Designing a nanobody against a YhcH/YjgK/YiaL family protein

The target, a YhcH/YjgK/YiaL family protein: MILDLLSNAQLYYNQGPLFTKAFEYLSQTDFSKVEKGKYELDGQNLFAIVNEYDTVSPDNEQMESHKKYIDIQYIVAGAERIGHDFLKTQTPSQAYDNEKDFMLWGEKPSFFSVLQQGMFAVFFPHDLHMPNIKIDAPAYVKKVVIKVAVQ

The starting nanobody, numbered sequentially along its chain: QVQLQESGGGLVQPGSSLRLSCAASGFEFSEYLEHWVRQAPGKGPEWVSIIRLKGSVKNYATSVKGRFSISRDNPSKTLYLQMNSLRPEDSAVYYCARMSEKIGSSGPYYVEYYRGQGTQVTVSS

Structure prediction before any mutation:
């Protein structure tokens, strides 16, 4: 897992050319002018999902993980908590869905981070995460989720 | 204990209207996404509609768009589905459900965490 400001993204360019392209897209785009939707950046290897929502209670939420794609989750507006854990000996609560590229985990997060405007998190396949969680009360968030194909 | 209880189903003729209700208890209703899902005999579940926490954002399955209207009253912890211009293919058990939104490789994807016992809607001449 990586958690940082977009202004520090150059520290992570060594992850590969798709990461560099993803962070350049995030830096160069005025997301206040981008509508909710899916945007291809490099075919199936790199795409962005722009989403808007209200944050929710963590009660009865489950952590998720992905096998085919690495997540870069970037906060455009608002703030949220993300619950975290690392894959160790857990058993999935819902088996991997190959078509949708996700699986669910029933354990509670071991810790929560707070993501504010201008912050991003990177979730690799072993990073269990529970995004979209309210800080105090449900609040508006605009977020970009970049899917980076696992090489 | 989380509880969702649907009501308002029945046997009606094609072209009729029904209003379904879902009473929620055991959780902070205003902090969750709410969905209507239906299941006809011998078929898998079909997503019908979603409403976000404050009621301002609503989405519908293509099969019901323009005919069905979802709403919520957070103070009374109640979810509603107004069903107009009912058709025989709308016959199903209707469930209110608490869902989570996930981002899959094709975009947003919903995962059901909890549903009520259901209410039967039968549209037949």
């Amino acid at each position: 897992m990586i958690l940082d400001l977009l202004s520090n993204a150059q520290l992570y360019y060594n992850q590969g050319p798709l990461f560099t392209k993803a962070f350049e897209y995030l830096s160069q785009t005025d997301f206040s002018k981008v509508e909710k939707g899916k945007y291809e950046l490099d075919g199936q290897n790199l795409f962005a999902i722009v989403n808007e929502y209200d944050t929710v209670s963590p009660d009865n939420e489950q952590m998720e993980s992905h096998k085919k794609y690495i997540d870069i989750q970037y906060i455009v507006a608002g703030a949220e908590r993300i619950g975290h854990d690392f894959l160790k000996t857990q058993t999935p609560s819902q088996a991997y869905d190959n078509e949708k590229d996700f699986m669910l985990w029933g354990e509670k997060p071991s810790f929560f981070s707070v993501l504010q405007q201008g912050m991003f998190a990177v979730f690799f396949p072993h990073d269990l995460h529970m995004p979209n969680i309210k800080i105090d009360a449900p609040a508006y968030v605009k977020k970009v989720v970049i899917k980076v194909a696992v090489q | 204990q989380v509880q969702l209880q649907e009501s308002g189903g029945g046997l009606v003729q094609p072209g009729s209207s029904l209003r379904l209700s879902c009473a929620a208890s055991g959780f902070e209703f205003s902090e969750y996404l709410e969905h209507w899902v239906r299941q006809a005999p011998g078929k898998g579940p079909e997503w019908v509609s979603i409403i976000r926490l404050k009621g301002s954002v609503k989405n519908y399955a293509t099969s019901v768009k323009g005919r069905f209207s979802i709403s919520r009253d957070n103070p009374s912890k109640t979810l509603y589905l107004q069903m107009n211009s009912l058709r025989p293919e709308d016959s199903a058990v209707y469930y209110c459900a608490r869902m989570s939104e996930k981002i899959g490789s094709s975009g947003p994807y919903y995962v059901e965490y909890y549903r009520g016992q259901g209410t039967q809607v039968t549209v037949s001449s």

All structures and effects on binding here came from a structure prediction model, so they are presumably sensible estimates, but none was measured.

1. The first step, L33→Y + L53→P, raised predicted affinity. In CDR1, L33 had made no lasting contact, whereas tyrosine lay against target D54 and V56 and hydrogen-bonded to the D54 backbone. In CDR2, proline kept leucine's contacts with target D54 and P138 but gave up V56. Binder R52 also gained a salt bridge to target D54. Tyrosine's ring and hydroxyl plausibly suited this partly polar patch, though neither swap was tested alone. This became the working design.

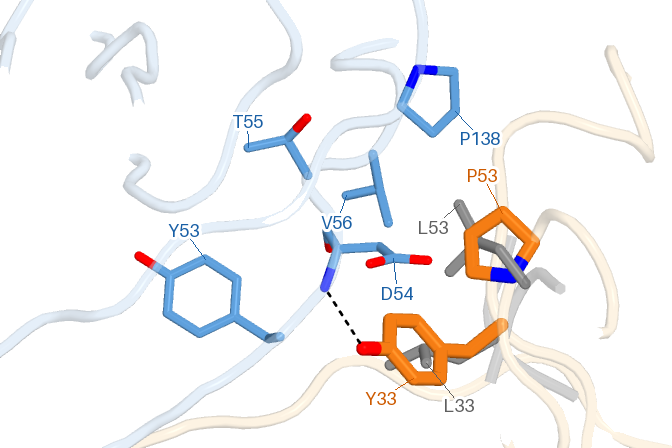
L33→Y + L53→P near target D54, V56 and P138, with old side chains gray, new ones orange and target residues blue. Only one of the repeated predictions is pictured each time, with dashes for its possible hydrogen bonds; some don't hold up in repeat predictions, and the text doesn't count them.

2. With Y33→W + S105→G, predicted affinity fell sharply. The nanobody could no longer be placed reliably, so its new contacts were unknown. Tryptophan was bulkier than Y33 and lacked its hydroxyl. In CDR3, S105 had hydrogen-bonded to target K38 and the backbones of E99 and K100, and glycine may have loosened that anchor.

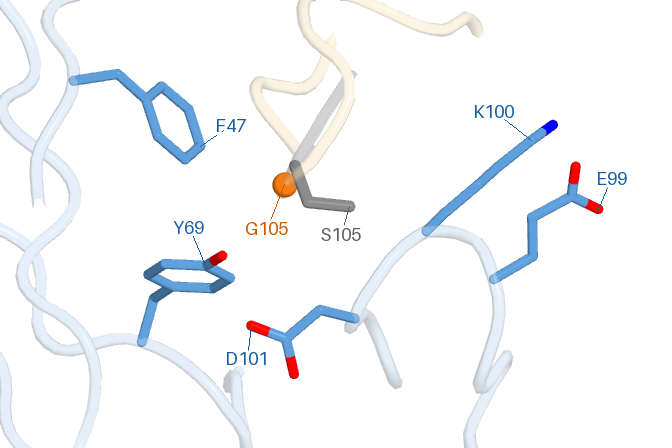
S105→G near target Y69, E99 and K100.

3. E31→D + Y109→R brought a large fall in predicted affinity and left the binding mode uncertain. Binder E31 had hydrogen-bonded to target S57 and formed a salt bridge with K134, while binder Y109 had rested on target K100 and F102. Aspartate may have been too short, or arginine unwelcome beside a lysine.

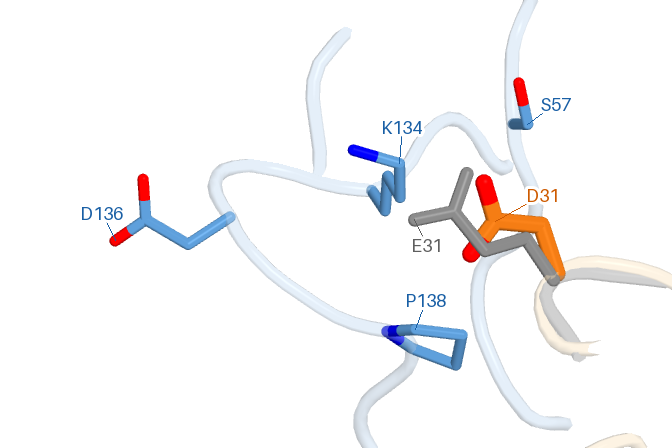
E31→D, overlaid on the earlier pose, near target S57, K134 and P138.

4. After G104→K + S105→G, predicted affinity dropped steeply, and no dependable complex emerged. Binder G104 had grazed target F47, I49, K100 and K147, so a long, positive side chain risked both crowding and repulsion. Binder S105 also lost its hydroxyl again.

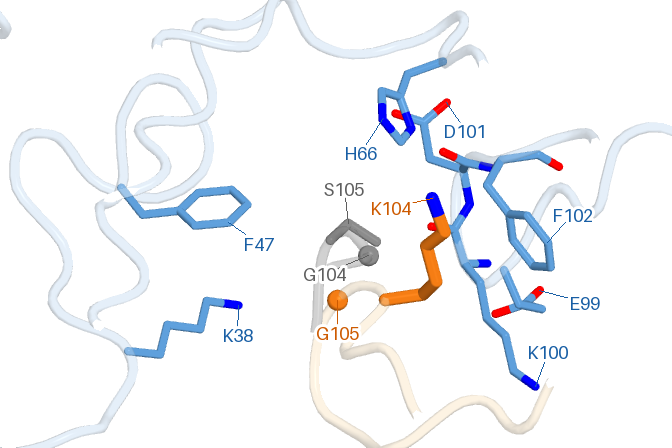
G104→K + S105→G, overlaid on the earlier pose, near target K38, F47, E99 and K100.

5. S106→G + Y109→G lowered predicted affinity greatly, with no trustworthy placement on the target. Binder S106 had only brushed target K38, but removing the Y109 ring took away the surface that met target K100 and F102. Two extra glycines may also have made CDR3 too flexible.

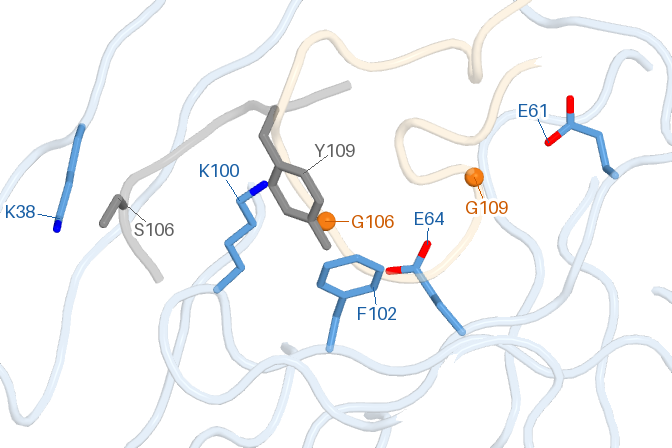
S106→G + Y109→G, overlaid on the earlier pose, near target K38, K100 and F102.

6. With S30→G + R98→E, predicted affinity rose sharply. Binder position 30 skimmed target P138 before and after. Binder R98 had lightly touched target D59, N60 and E61, and glutamate only grazed N60. Elsewhere, binder Y32 traded its bond to target D59 for contact with N60, binder K102 gained a hydrogen bond to the target Q62 backbone, and binder R52 lost its salt bridge. These shifts did not readily explain the gain, especially with a new negative charge near acidic residues. Both swaps entered the working design.

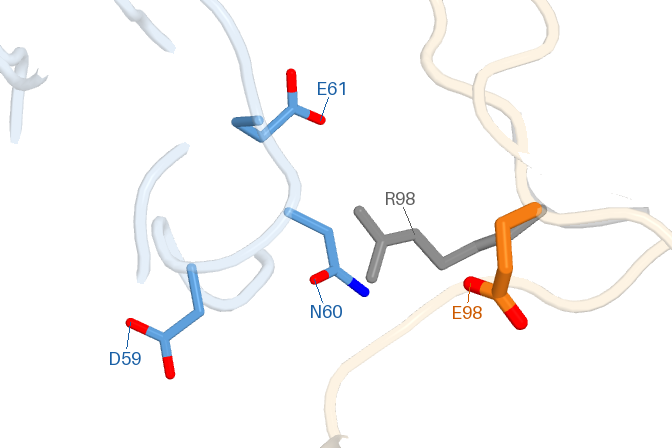
R98→E near target D59, N60 and E61.

7. Y109→L + V111→I sent predicted affinity far down, and the modelled complex became unreliable. Both original residues had leaned on target F102, with binder Y109 also meeting target K100. The replacements were hydrophobic, which suggested that shape, perhaps a flat aromatic ring, mattered as well.

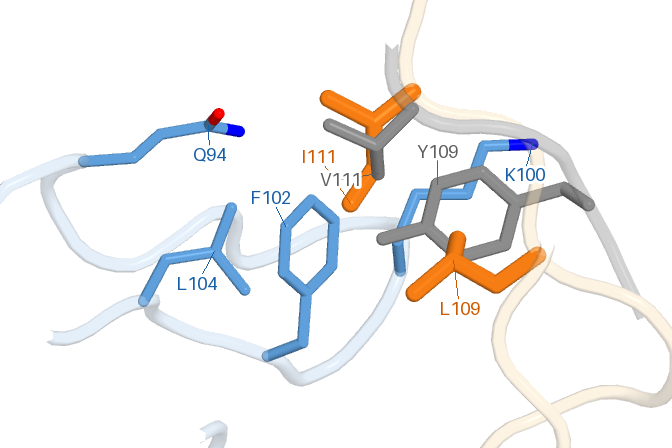
Y109→L + V111→I near target K100, F102 and L104.

8. The single swap R52→A caused a steep fall in predicted affinity and left the nanobody's placement unresolved. In the working design, R52 made only glancing contact with target D54, too little to explain this. Its charge or its support of the nanobody's own loops may have mattered.

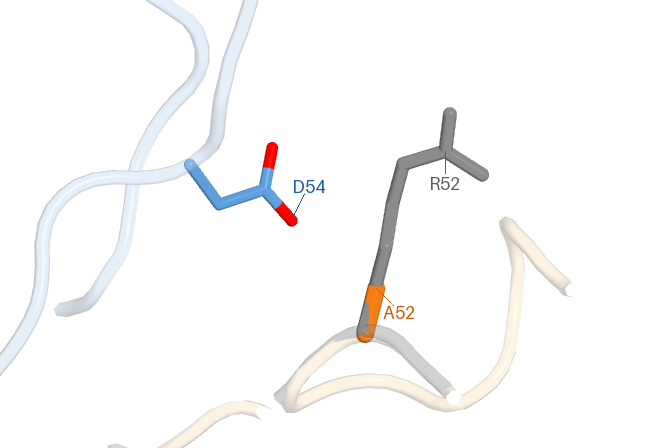
R52→A, overlaid on the earlier pose, near target D54.

9. K54→V left predicted affinity essentially unchanged. Binder K54 had hydrogen-bonded to the backbone of target P138, whereas valine merely brushed target D54. That bond therefore seemed to contribute little, as is common when water can take a partner's place. The working design kept lysine.

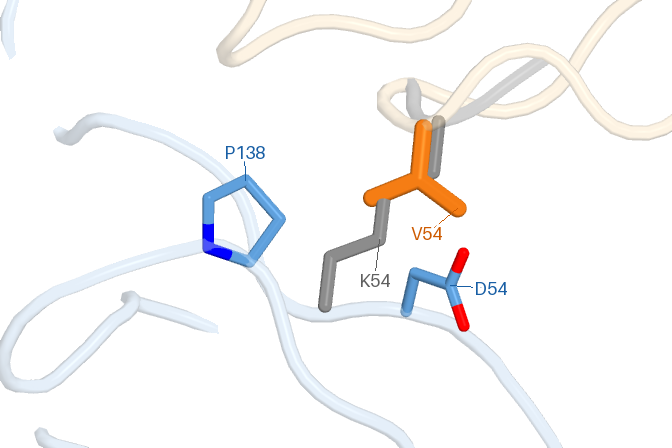
K54→V near target D54 and P138.

10. Following P53→F + P108→Y, predicted affinity fell heavily. Phenylalanine met target D54 and P138, as proline had. Binder P108 had rested on target I49, and tyrosine extended this to K36, G37 and N51, with hydrogen bonds to the target backbone at G37 and V50. However, binder E31 lost its backbone hydrogen bond and packing with target S57. The larger rings may have gained local contacts while disturbing the overall fit.

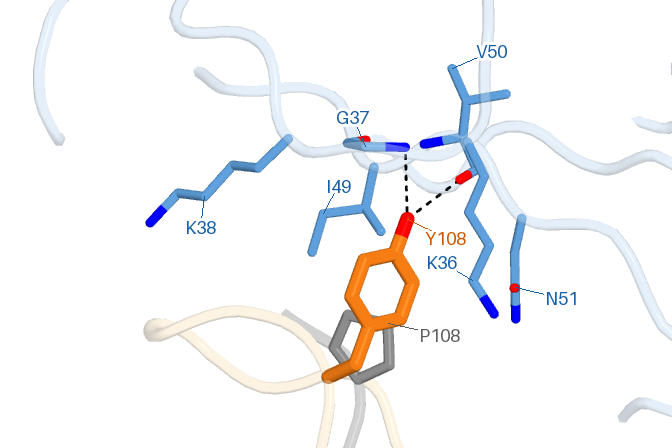
P108→Y near target K36, G37, I49, V50 and N51.

11. P53→N alone cut predicted affinity by a wide margin. Asparagine stayed against target P138 and hydrogen-bonded to the T55 backbone, but gave up proline's contact with D54. Binder E31 again lost its backbone bond to target S57, and binder Y113 its bond to target E61. Proline's compact, rigid ring probably helped seat the nanobody in a way that a new polar bond could not replace.

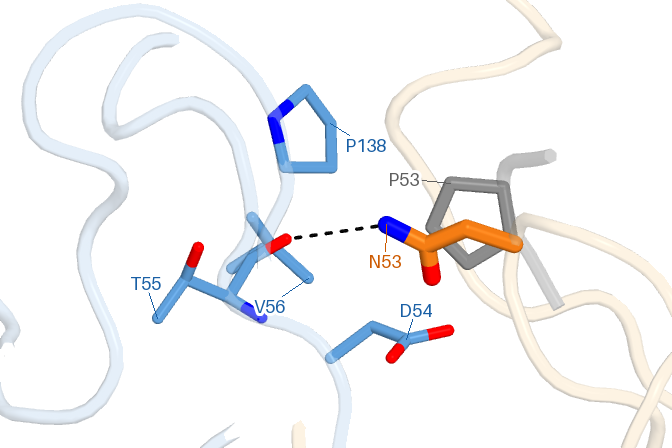
P53→N near target D54, T55 and P138.

12. For E31→Q + Y113→N, the fall in predicted affinity was large, and no credible binding geometry remained. Neutral glutamine could not keep the salt bridge to target K134. Binder Y113 had lain along target N60, E61 and Q62, hydrogen-bonding to the latter two, a stretch that asparagine was probably too short to cover. Either loss could have been responsible.

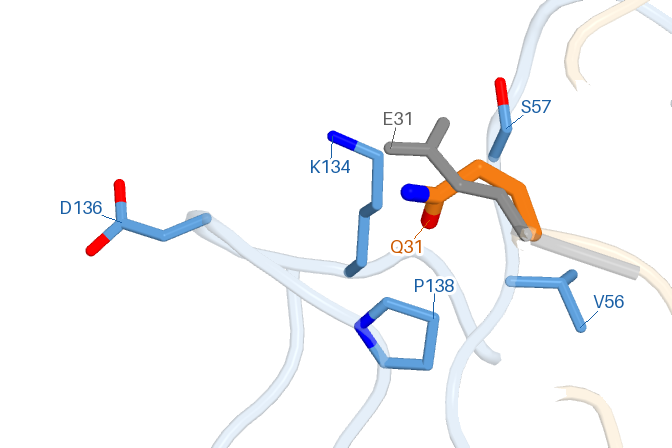
E31→Q, overlaid on the earlier pose, near target S57, K134 and P138.

13. With P108→I, predicted affinity rose. Isoleucine kept proline's contact with target I49 and also reached N51. Binder K102 settled against target F102 and L104, although binder S105 lost its backbone bond to target K38. A branched hydrophobic side chain apparently covered this target strand better than proline had. The swap joined the working design.

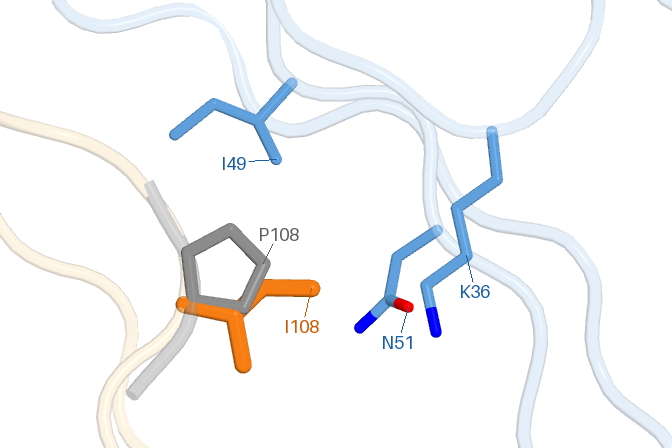
P108→I near target K36, I49 and N51.

14. E98→R + K102→R made predicted affinity fall sharply. The restored R98 hydrogen-bonded to the target D59 backbone. Binder R102 kept lysine's bonds to target Q62 and E64 and added a salt bridge to E61, but lost the packing against E64, F102 and L104. Binder I103 also lost its backbone bond to target K147, and binder Y32 and Y113 came away from target N60. Extra charge pairing seemingly did not make up for the poorer fit.

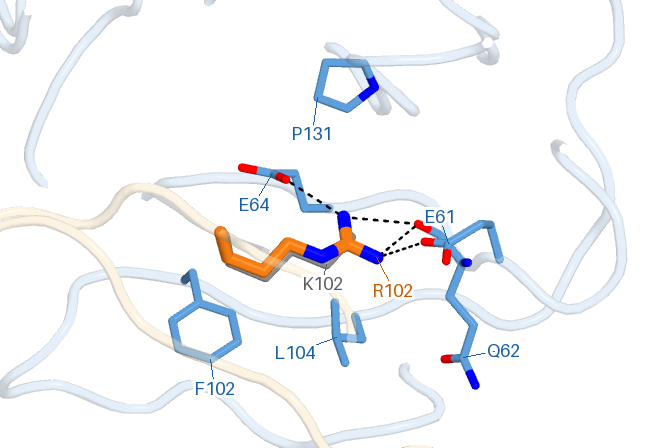
K102→R near target E61, Q62, E64, F102 and L104.

15. V57→H lowered predicted affinity. Neither residue at this CDR2 position made a persistent contact with the target, and the only contact gained was between binder R52 and target Y53. The contacts did not explain the fall, and valine stayed.

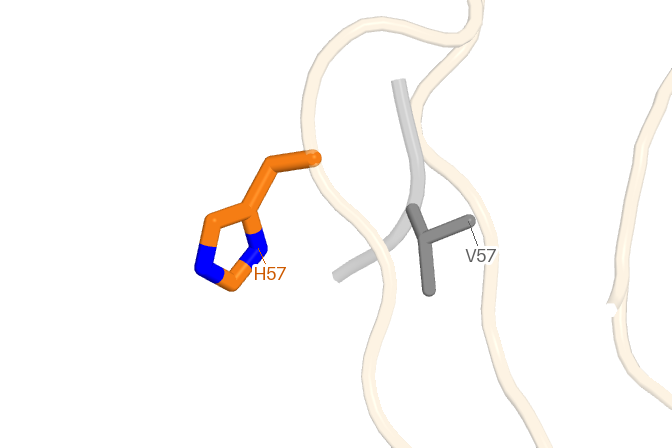
V57→H, with no target residue close enough to be drawn.

The best design was the working design from step 13. It carried S30→G + L33→Y + L53→P + R98→E + P108→I, with a confidently modelled interface and a predicted affinity far above that of the start.

Its sequence: QVQLQESGGGLVQPGSSLRLSCAASGFEFGEYYEHWVRQAPGKGPEWVSIIRPKGSVKNYATSVKGRFSISRDNPSKTLYLQMNSLRPEDSAVYYCAEMSEKIGSSGIYYVEYYRGQGTQVTVSS

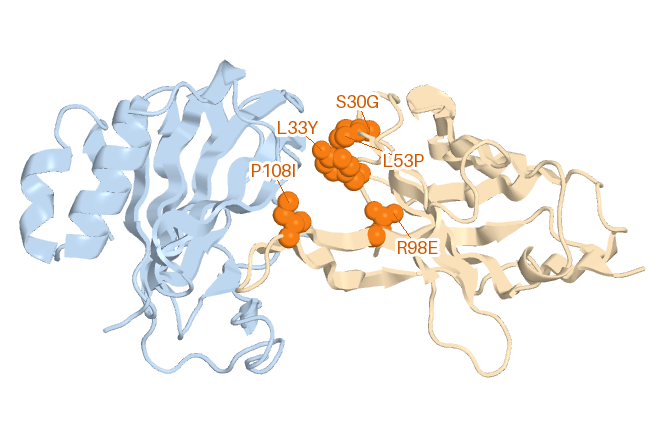
The final complex, with the target pale blue, the binder pale orange and side chains that differ from the start as orange spheres.

Overall, the predictions favored a binder that gripped two regions. In the first, acidic binder E31 met target S57 and K134, aromatic binder Y32 and Y33 covered target D54, V56, S57 and N60, and compact binder P53 sat against target D54 and P138. In the second, CDR3 supplied a lysine at 102 for target E64, branched hydrophobic residues at 103 and 108 for the surface around target I49, a small polar serine at 105 for the target backbone at E99 and K100, and Y109 and V111 for target F102. The predictions also favored binder R52, V57 and the pair G30 and E98, despite little or no direct contact.

They disfavored asparagine at binder position 53, alanine at 52 and histidine at 57. Paired swaps, whose separate effects remained unknown, also argued against adding glycines to CDR3, replacing E31 or the tyrosines at 33, 109 and 113, placing large rings at 53 and 108, and putting arginines at 98 and 102. New hydrogen bonds and salt bridges did not by themselves ensure a rise in predicted affinity.